Engineer: The target is the putative N-acetylmannosamine-6-phosphate 2-epimerase from Haemophilus influenzae.

Target sequence: MSKLSYQEVLSQIQYGLISSCQPVDDGPMDKPEIVSAMAQASVMGGRSGLRIEGVDNLKATRPFVNVPIIGIVKRDLPDSPVRITPFLQDIEDLANAGADIIAVDGTSRPRPVDIESAVKKIHEMGCLAMADCSNLEEGLYCKALGFDIVGSTMSGYTGGAVPEEPDYQLVKDLKSAGCFVMAEGRYNTPELAKVAIEIGADCVTVGSALTRLEHIVSWFANSVKSAR

Starting minibinder: QDFTAEIAFLQALTEFLLQIRKKRRKERRENGLAGPVDADQEGNDEDDPLLVFVNAEIDFLRARIQALLAAQ

Folding the sequences together gives this model.
Amino acid sequence: MSKLSYQEVLSQIQYGLISSCQPVDDGPMDKPEIVSAMAQASVMGGRSGLRIEGVDNLKATRPFVNVPIIGIVKRDLPDSPVRITPFLQDIEDLANAGADIIAVDGTSRPRPVDIESAVKKIHEMGCLAMADCSNLEEGLYCKALGFDIVGSTMSGYTGGAVPEEPDYQLVKDLKSAGCFVMAEGRYNTPELAKVAIEIGADCVTVGSALTRLEHIVSWFANSVKSAR
Amino acid sequence: QDFTAEIAFLQALTEFLLQIRKKRRKERRENGLAGPVDADQEGNDEDDPLLVFVNAEIDFLRARIQALLAAQ
């Protein structure tokens, strides 16, 4: 796989769609060969970039696609609420598996490895760094530390009820502050994904609405049930 | 001060609660009760009293572990 420059990766994803190919944990589709097929189908459906969780899934996918890949590792830790790429070894493993971009939790919550060390490690491995943030303050802090991409990923997911709508204001505020903005979280229709770009995001990531069949089926089933 | 044994005990309790949470979230998804979620998200726990309780206990235990780690 040829190594794309920093500018080439950003240019390829800008104003585009990222398909987050993450099946339901422990579900029937939670297998590397199936994740790879989802990713390949995403590329066939358009010029998608990809977001892939897990080193094995990334290894299974990389040889079959040429689009940029955002790599993450998700862990449930007993001593931290941080789940997304919490360790330096995860960063190294993702880079060696062929990630172009590595995303980490960018929130201010307690974490096992400080975020300055994380961004430094990502760049040492030759990858772009993405921060999955929940608010403007977190995004600006991560940008100041050198993160290349700031995502709205964690907005609405750090406690309390999950909002129904995407966090449009966070996207606008991050863009106004000069970030390269990845809109992510609740952009679950083609129209909403378009709106993300219209309000200023540099790209948009869609996950469950594209690749989590169990969730998509439940949305339709619940709507059908409610007709009575 | 050496809190290694206490930290390990609290971590084990938290791990048990994380497993309960994972199982309950799976049950709610299978019954159509989780609501809309993104791929990086676990669903809306606020509608389920068991998940509200379990999340509060996990938060409490994580805070205790962090305090003990800082004191070491």

Analyst: The structures and binding changes discussed here are all computed predictions, not measurements.

Engineer: Say whether the binder swaps Asp38Glu + Glu46Ile + Gln66His raise binding.

Analyst: They don't; they lower predicted binding. In the binder's loop, Glu38 trades a hydrogen bond to the target's Arg186 backbone for contacts with Ser208, Arg212 and His215, and the pose shifts. Ile46 lets go of target Gly160 and Ala161, while His66, in helix 2, loses a bond to the target's Asp79 backbone.

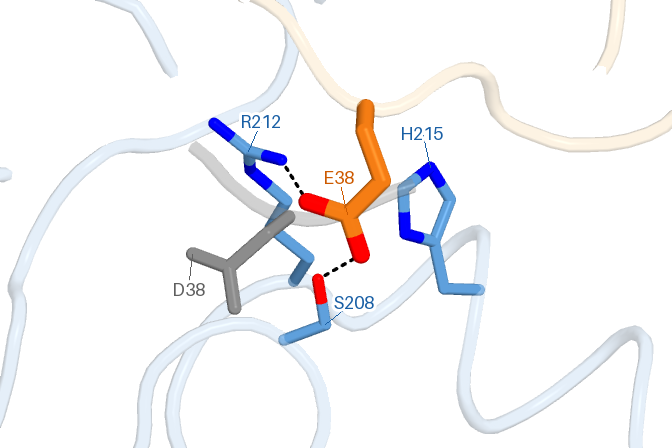
Asp38Glu with target Ser208, Arg212 and His215, showing the old side chain in gray, the new in orange and target residues in blue. The close-ups each come from a single predicted structure, whose polar contacts are dashed; the text counts only contacts that most of the models share.

Engineer: How does binding shift, if at all, with Leu18Phe + Asp38Asn?

Analyst: Predicted binding hardly shifts, so the starting design stays. Phe18, in helix 1, extends its packing from target Asp76 to Leu77 and Pro78. Asn38 removes a negative charge near target Glu184 and bonds to Thr153, Tyr157 and Ser208, suggesting that a neutral residue of aspartate's size can serve here.

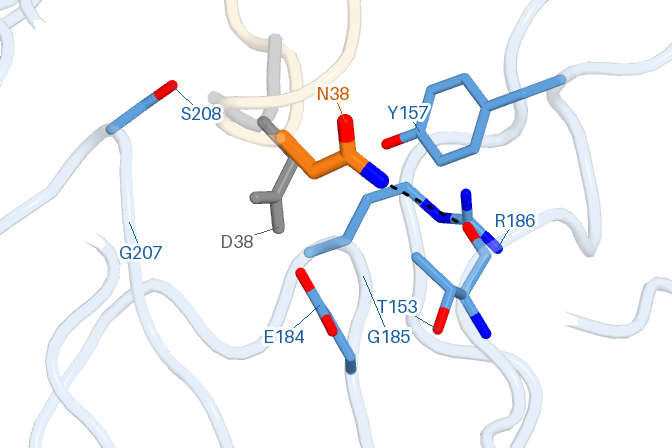
Asp38Asn with target Thr153, Tyr157, Glu184 and Ser208.

Engineer: Does the Thr14Ala + Glu15Arg + Arg29Leu variant lose or gain affinity?

Analyst: It gains a great deal of predicted affinity and becomes the best design so far. All three swaps sit in helix 1. Ala14 still rests on target Pro78, and Arg15 now packs there too, where glutamate only grazed it. A positive charge plausibly suits that target loop, which carries Asp76 and Asp79. Leu29 keeps target Val24 and adds Glu214 and His215. No single swap can take the credit.

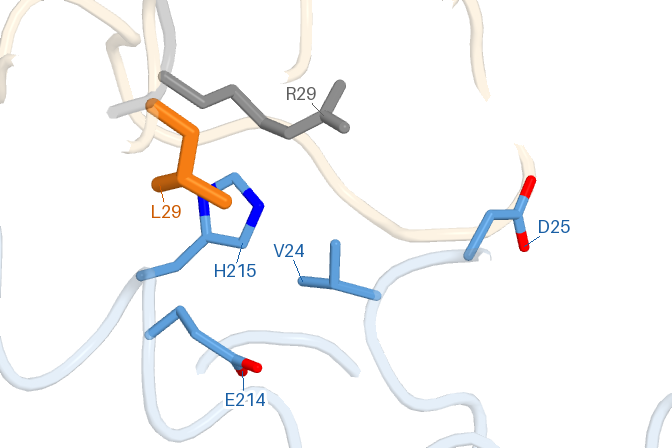
Arg29Leu with target Val24, Asp25, Glu214 and His215.

Engineer: Does Gln11Arg + Lys22Arg + Ala34His + Glu46Val compromise recognition of the target?

Analyst: No, modelled recognition is about the same, and the swaps aren't kept. Arg11 turns a hydrogen bond with target Asp79 into a salt bridge, Arg22 preserves the bridge to target Asp26, and His34 stays peripheral. Val46 gives up target Gly160 and Ala161 and the pose moves, so gains and losses may cancel.

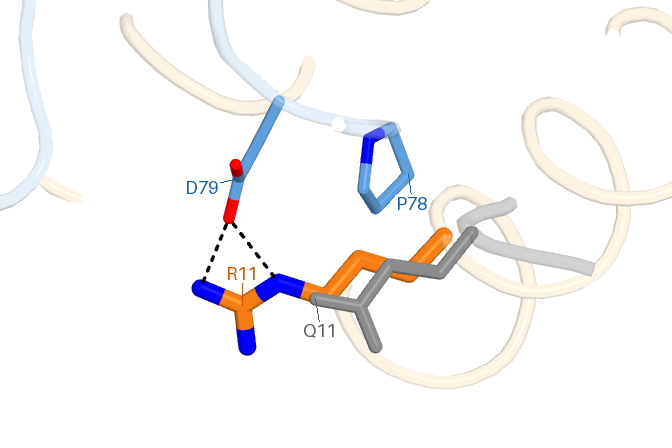
Gln11Arg with target Pro78 and Asp79.

Engineer: Does Arg21Lys + Lys26His bind less or more avidly than the best design so far?

Analyst: About equally, by prediction, so neither swap is kept. Lys21 loses a faint contact with target Asp76, and His26 only brushes the target, as lysine did. Both helix 1 positions seem marginal.

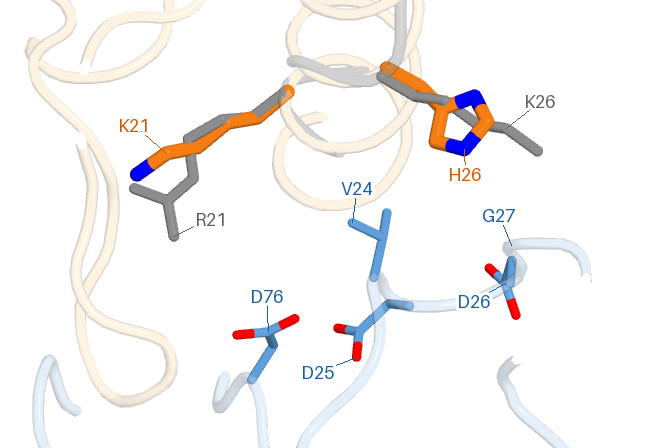
Arg21Lys + Lys26His with target Val24 through Gly27 and Asp76.

Engineer: Say whether Ala39Pro + Gln41Asn + Glu46Gln + Gln66Asn raises binding.

Analyst: It does, slightly, in the prediction, and all four swaps carry forward. Pro39 keeps the backbone bond to target Lys74 and adds packing against Gly207 and Ser208; its ring may also steady the binder's loop. Asn41 retains target Thr153 and Tyr157 and adds Met154. Gln46 still touches target Ala161, and Asn66 still bonds to the target's Asp79 backbone.

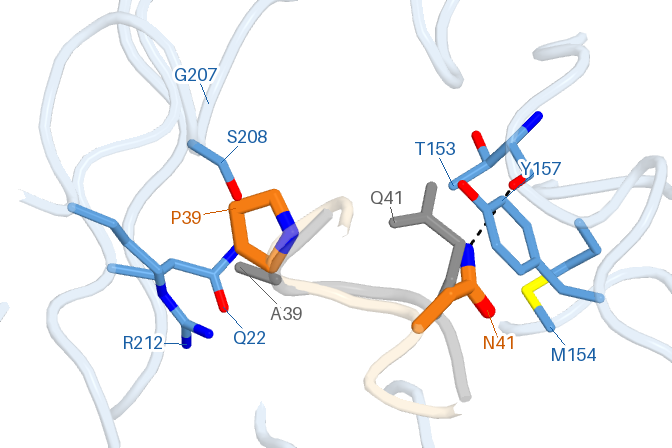
Ala39Pro + Gln41Asn with target Gln22, Thr153, Met154, Tyr157, Gly207 and Ser208.

Engineer: How does binding shift with Leu29Asp + Asp38Leu + Asn41Val + Gln46Trp?

Analyst: Predicted binding shifts sharply downward. Asp29 and Trp46 find no stable partner, and the pose changes. The Leu38 and Val41 side chains cannot hydrogen-bond, so the links to target Tyr157 and the Arg186 and Thr153 backbones disappear. This stretch of the binder's loop probably needs polar groups.

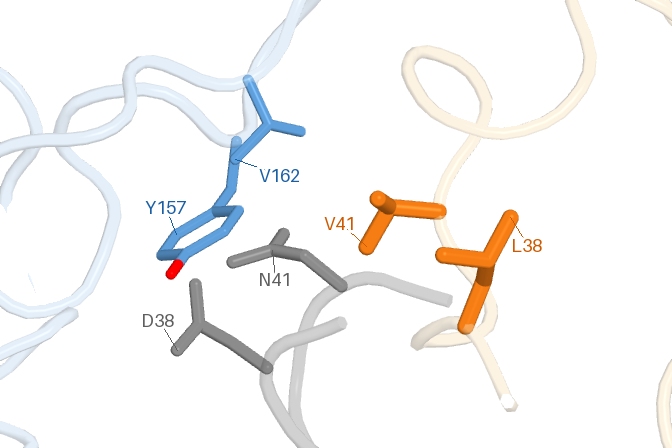
Asp38Leu + Asn41Val with target Tyr157 and Val162, the old binder overlaid on the new pose.

Engineer: Does Asp38Lys + Gln46Tyr lose or gain affinity?

Analyst: It loses predicted affinity. The long, positive Lys38 leaves aspartate's place by target Tyr157, Gly185 and Arg186, and the binder repositions. Tyr46 gains bonds to the target's Gly160 and Ala161 backbones, apparently too little to compensate.

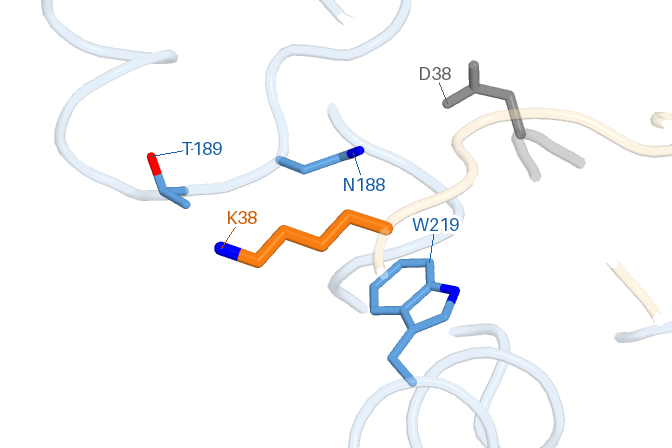
Asp38Lys with target Asn188, Thr189 and Trp219, the old binder overlaid on the new pose.

Engineer: Does Asn41Tyr + Glu42Lys + Gln46Glu + Ile65Lys compromise recognition?

Analyst: Yes, predicted recognition is badly compromised. No reliable pose emerges, so the new contacts are unknown. Binder Glu42 forms salt bridges with target Lys74 and Arg212, and reversing its charge could cause repulsion, though the other swaps may also contribute.

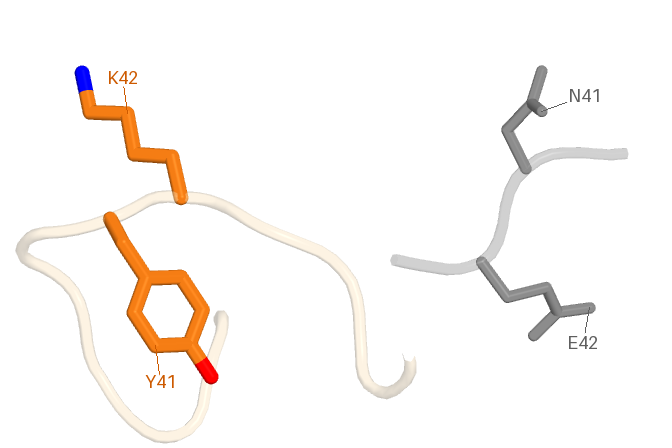
Asn41Tyr + Glu42Lys, with the old binder overlaid on the new pose.

Engineer: Does Gln11Lys + Leu29Tyr bind less or more avidly?

Analyst: Slightly more avidly, as modelled, making it the best design so far. Lys11 replaces a hydrogen bond to target Asp79 with a salt bridge, which should suit that acidic loop. Tyr29 lies against target Glu214 and His215 but releases Val24. Elsewhere, binder Pro36 gains target Ser208 and His215, and binder Val37 gains target Arg186, so some benefit may be indirect.

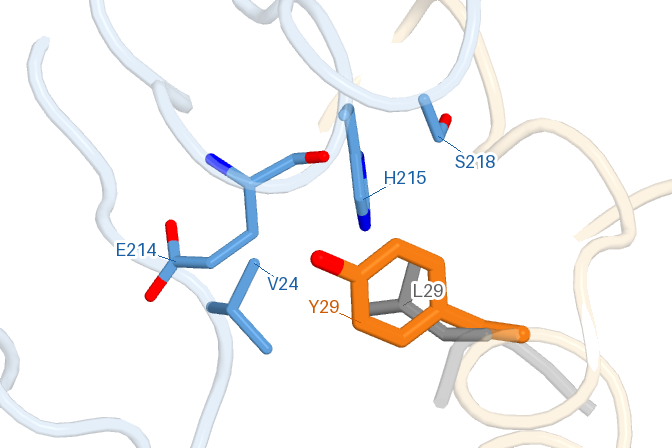
Leu29Tyr with target Val24, Glu214, His215 and Ser218.

Engineer: Say whether Arg15Glu + Tyr29Arg + Asn41Tyr raises binding.

Analyst: It doesn't; predicted binding falls steeply, and the pose is too uncertain to read. Binder positions 15 and 29 revert to their starting residues, putting a negative charge back by the target's acidic loop. Bulky Tyr41 may also fit poorly where asparagine bonds to target Thr153.

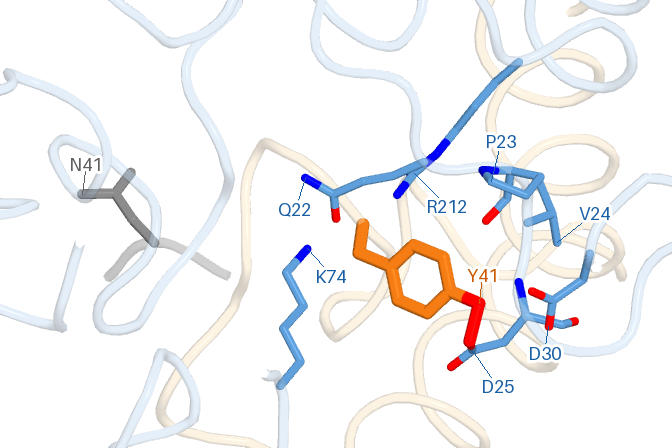
Asn41Tyr with target Gln22, Asp25, Lys74 and Arg212, the old binder overlaid on the new pose.

Engineer: Which way, if any, does binding shift with Asp40Gln + Ile65Tyr?

Analyst: Far downward, in the prediction. The binder's Asp40 makes salt bridges with target Arg51 and Lys74 and a hydrogen bond with Gln22. Neutral Gln40 loses these, and the pose shifts. Tyr65 gains a bond to target Asp79, so the missing carboxylate is the likelier cause.

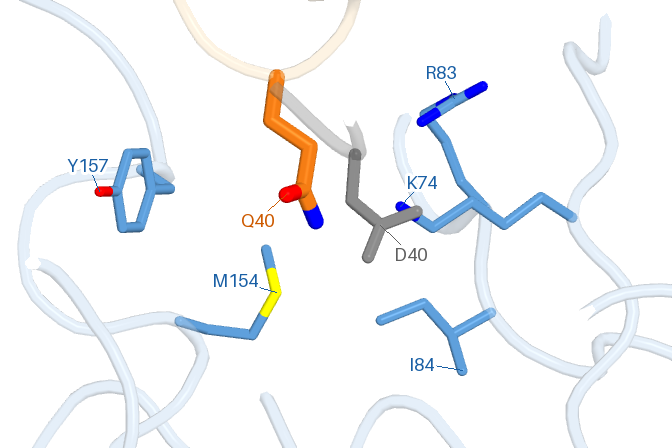
Asp40Gln with target Lys74, Arg83 and Ile84, the old binder overlaid on the new pose.

Engineer: Does Pro39Asp + Asn41Tyr + Gln46Ala + Asn66Gln lose or gain affinity?

Analyst: It loses computed affinity. Asp39 forms salt bridges with target Lys74 and Arg212, and Gln66 adds target Pro110. But the packing on target Gln22 and Gly207 goes with the proline, Tyr41 loses the bond to target Thr153, and Ala46 disengages. The new charge pairs seem not to repay the altered fit.

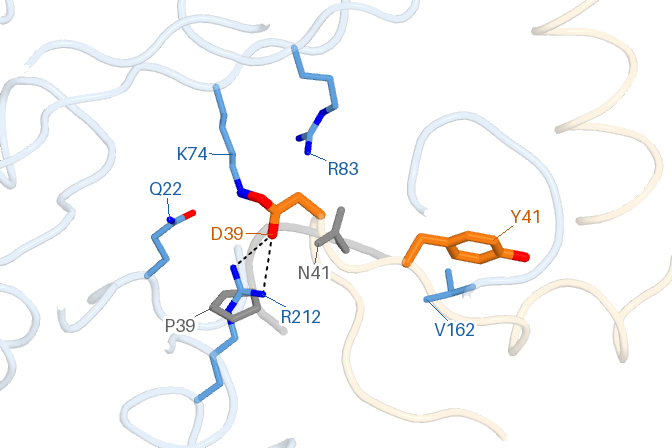
Pro39Asp + Asn41Tyr with target Lys74, Val162 and Arg212, the old binder overlaid on the new pose.

Engineer: Does Ala14Thr + Arg15Ser compromise recognition?

Analyst: Yes, modelled recognition suffers. Thr14 meets target Pro78 just as alanine does, but short Ser15 scarcely reaches it. That points to arginine's length or charge, without isolating it. Binder Gly32 and Pro36 also lose backbone bonds to target Asn222 and Ser208.

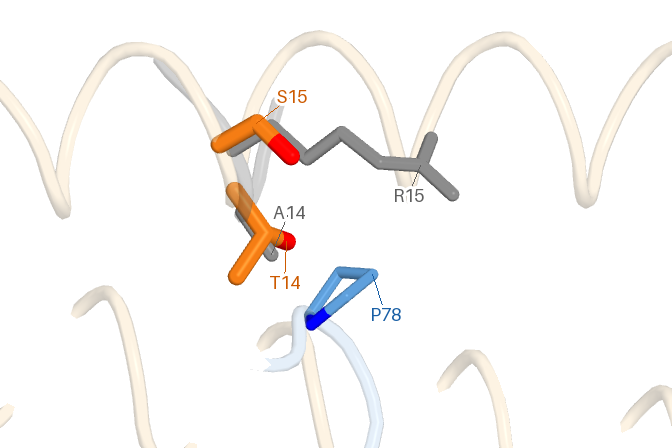
Ala14Thr + Arg15Ser with target Pro78.

Engineer: Does Val37Thr + Asp38Tyr + Gln46Asn bind less or more avidly?

Analyst: Less avidly, by prediction. The more polar Thr37 loses valine's packing against target Arg186, Asn188 and Trp219. Tyr38, perhaps too large for aspartate's place, bonds only through its backbone to target His215 in a shifted pose. The shorter Asn46 merely skims target Gly160 and Ala161.

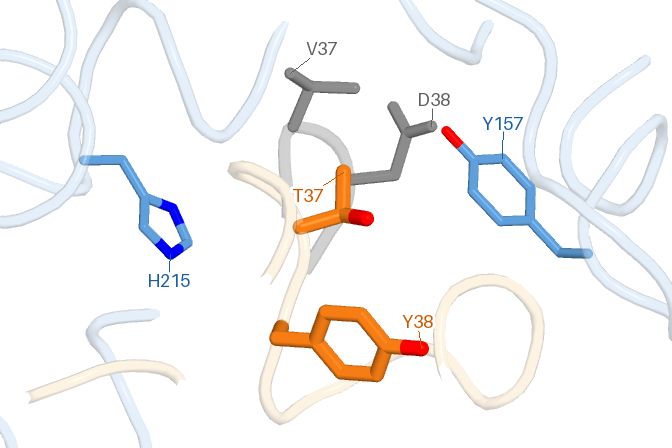
Val37Thr + Asp38Tyr with target Tyr157 and His215, the old binder overlaid on the new pose.

Engineer: Say whether Gly43Leu + Gln46Ser raises binding.

Analyst: It doesn't; it lowers predicted binding greatly. Neither new loop residue holds the target, but the old contacts with target Val162 and Ala161 are modest and don't explain so large a drop. Glycine may permit a backbone shape that leucine disfavors.

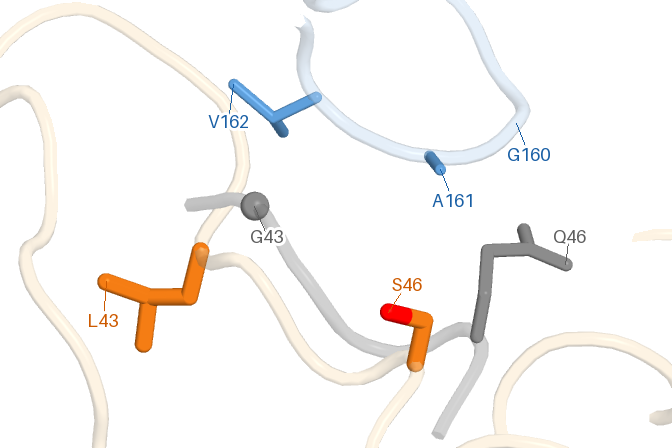
Gly43Leu + Gln46Ser with target Gly160, Ala161 and Val162.

Engineer: How does binding shift with Thr4Ser + Lys11Leu + Tyr29Leu + Asn41Gln?

Analyst: Downward, as computed. Leu11 keeps its packing but cannot form the salt bridge to target Asp79. Leu29 exchanges target Glu214 for Val24, and Gln41 keeps target Thr153 but loses Met154. Binder position 4 has no stable contact either way. Several small losses may add up.

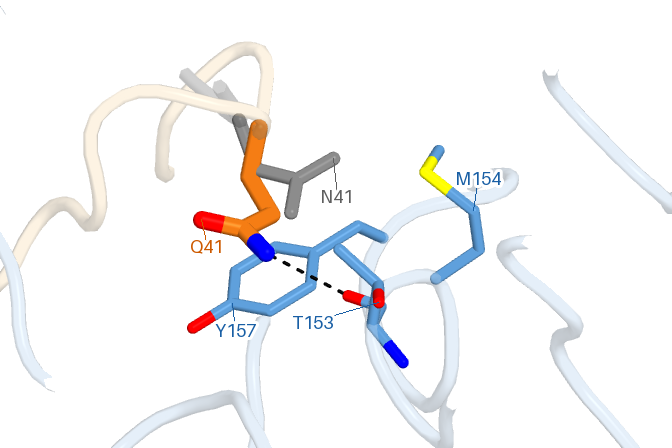
Asn41Gln with target Thr153, Met154 and Tyr157.

Engineer: Does Asp38Gln + Gly43Asp + Gln46His + Arg62Tyr lose or gain affinity?

Analyst: It suffers a large loss of predicted affinity. Tyr62, in helix 2, preserves arginine's bonds to the target's Leu77 and Ser80 backbones, and His46 adds bonds to target Gly160 and Ala161. Suspicion therefore falls on Gln38, which leaves target Tyr157 and Arg186 for Ser208 and His215 as the pose moves, and on Asp43, which touches target Val162 but replaces the flexible glycine.

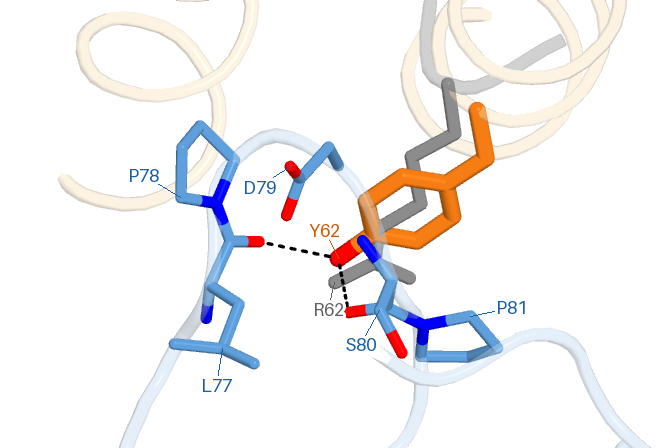
Arg62Tyr with target Leu77 through Pro81.

Engineer: Does Arg15Met + Gly35Leu + Asn41His compromise recognition?

Analyst: Yes, predicted recognition is compromised. Met15 packs more broadly, across target Asp76, Leu77 and Pro78, but lacks the positive charge. Leu35 loses glycine's light contacts around target His215, and His41 loses the bond to target Thr153. The pose shifts, and binder Lys11 gives up its salt bridge. Extra packing seems not to offset these losses.

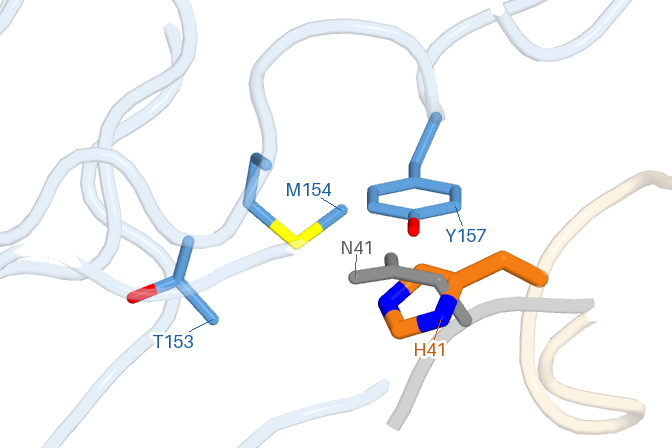
Asn41His with target Thr153, Met154 and Tyr157.

Engineer: Which design is best overall?

Analyst: The one carrying Gln11Lys + Thr14Ala + Glu15Arg + Arg29Tyr + Ala39Pro + Gln41Asn + Glu46Gln + Gln66Asn. It is predicted to bind far better than the start, with a confidently modelled interface.

Its sequence: QDFTAEIAFLKALARFLLQIRKKRRKERYENGLAGPVDPDNEGNDQDDPLLVFVNAEIDFLRARINALLAAQ

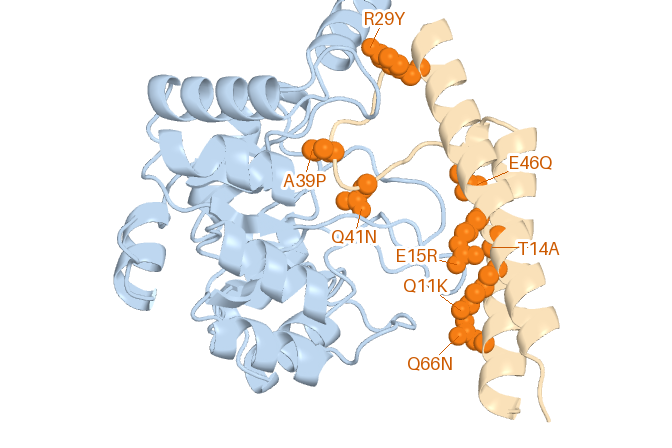
The final complex, with the target pale blue, the binder pale orange and side chains that differ from the start as orange spheres.

Engineer: What does this target want from a binder?

Analyst: The predictions favor a closely fitted loop, though the swaps come in groups, so each position's preference is an inference. The binder's Val37 supplies nonpolar packing by target Trp219, and its Pro39 sits against target Gln22 and Gly207. Short polar side chains do the bonding: Asp38 to target Tyr157 and Arg186, with asparagine apparently tolerated; Asp40 to target Arg51 and Lys74; and Asn41 to the target's Thr153 backbone.

On the binder's helices, they favor positive residues at 11 and 15, with a small Ala14, facing the target's acidic loop around Pro78, which binder Arg62 and Asn66 hold by its backbone. Leucine or tyrosine at binder position 29 covers target Glu214 and His215.

They disfavor variants that enlarge binder position 38, neutralize Asp40, put valine or an aromatic ring at 41, reverse the charge of Glu42, replace Gly43 or place a charge at 29. New contacts seldom appear to pay when they displace the binder's loop.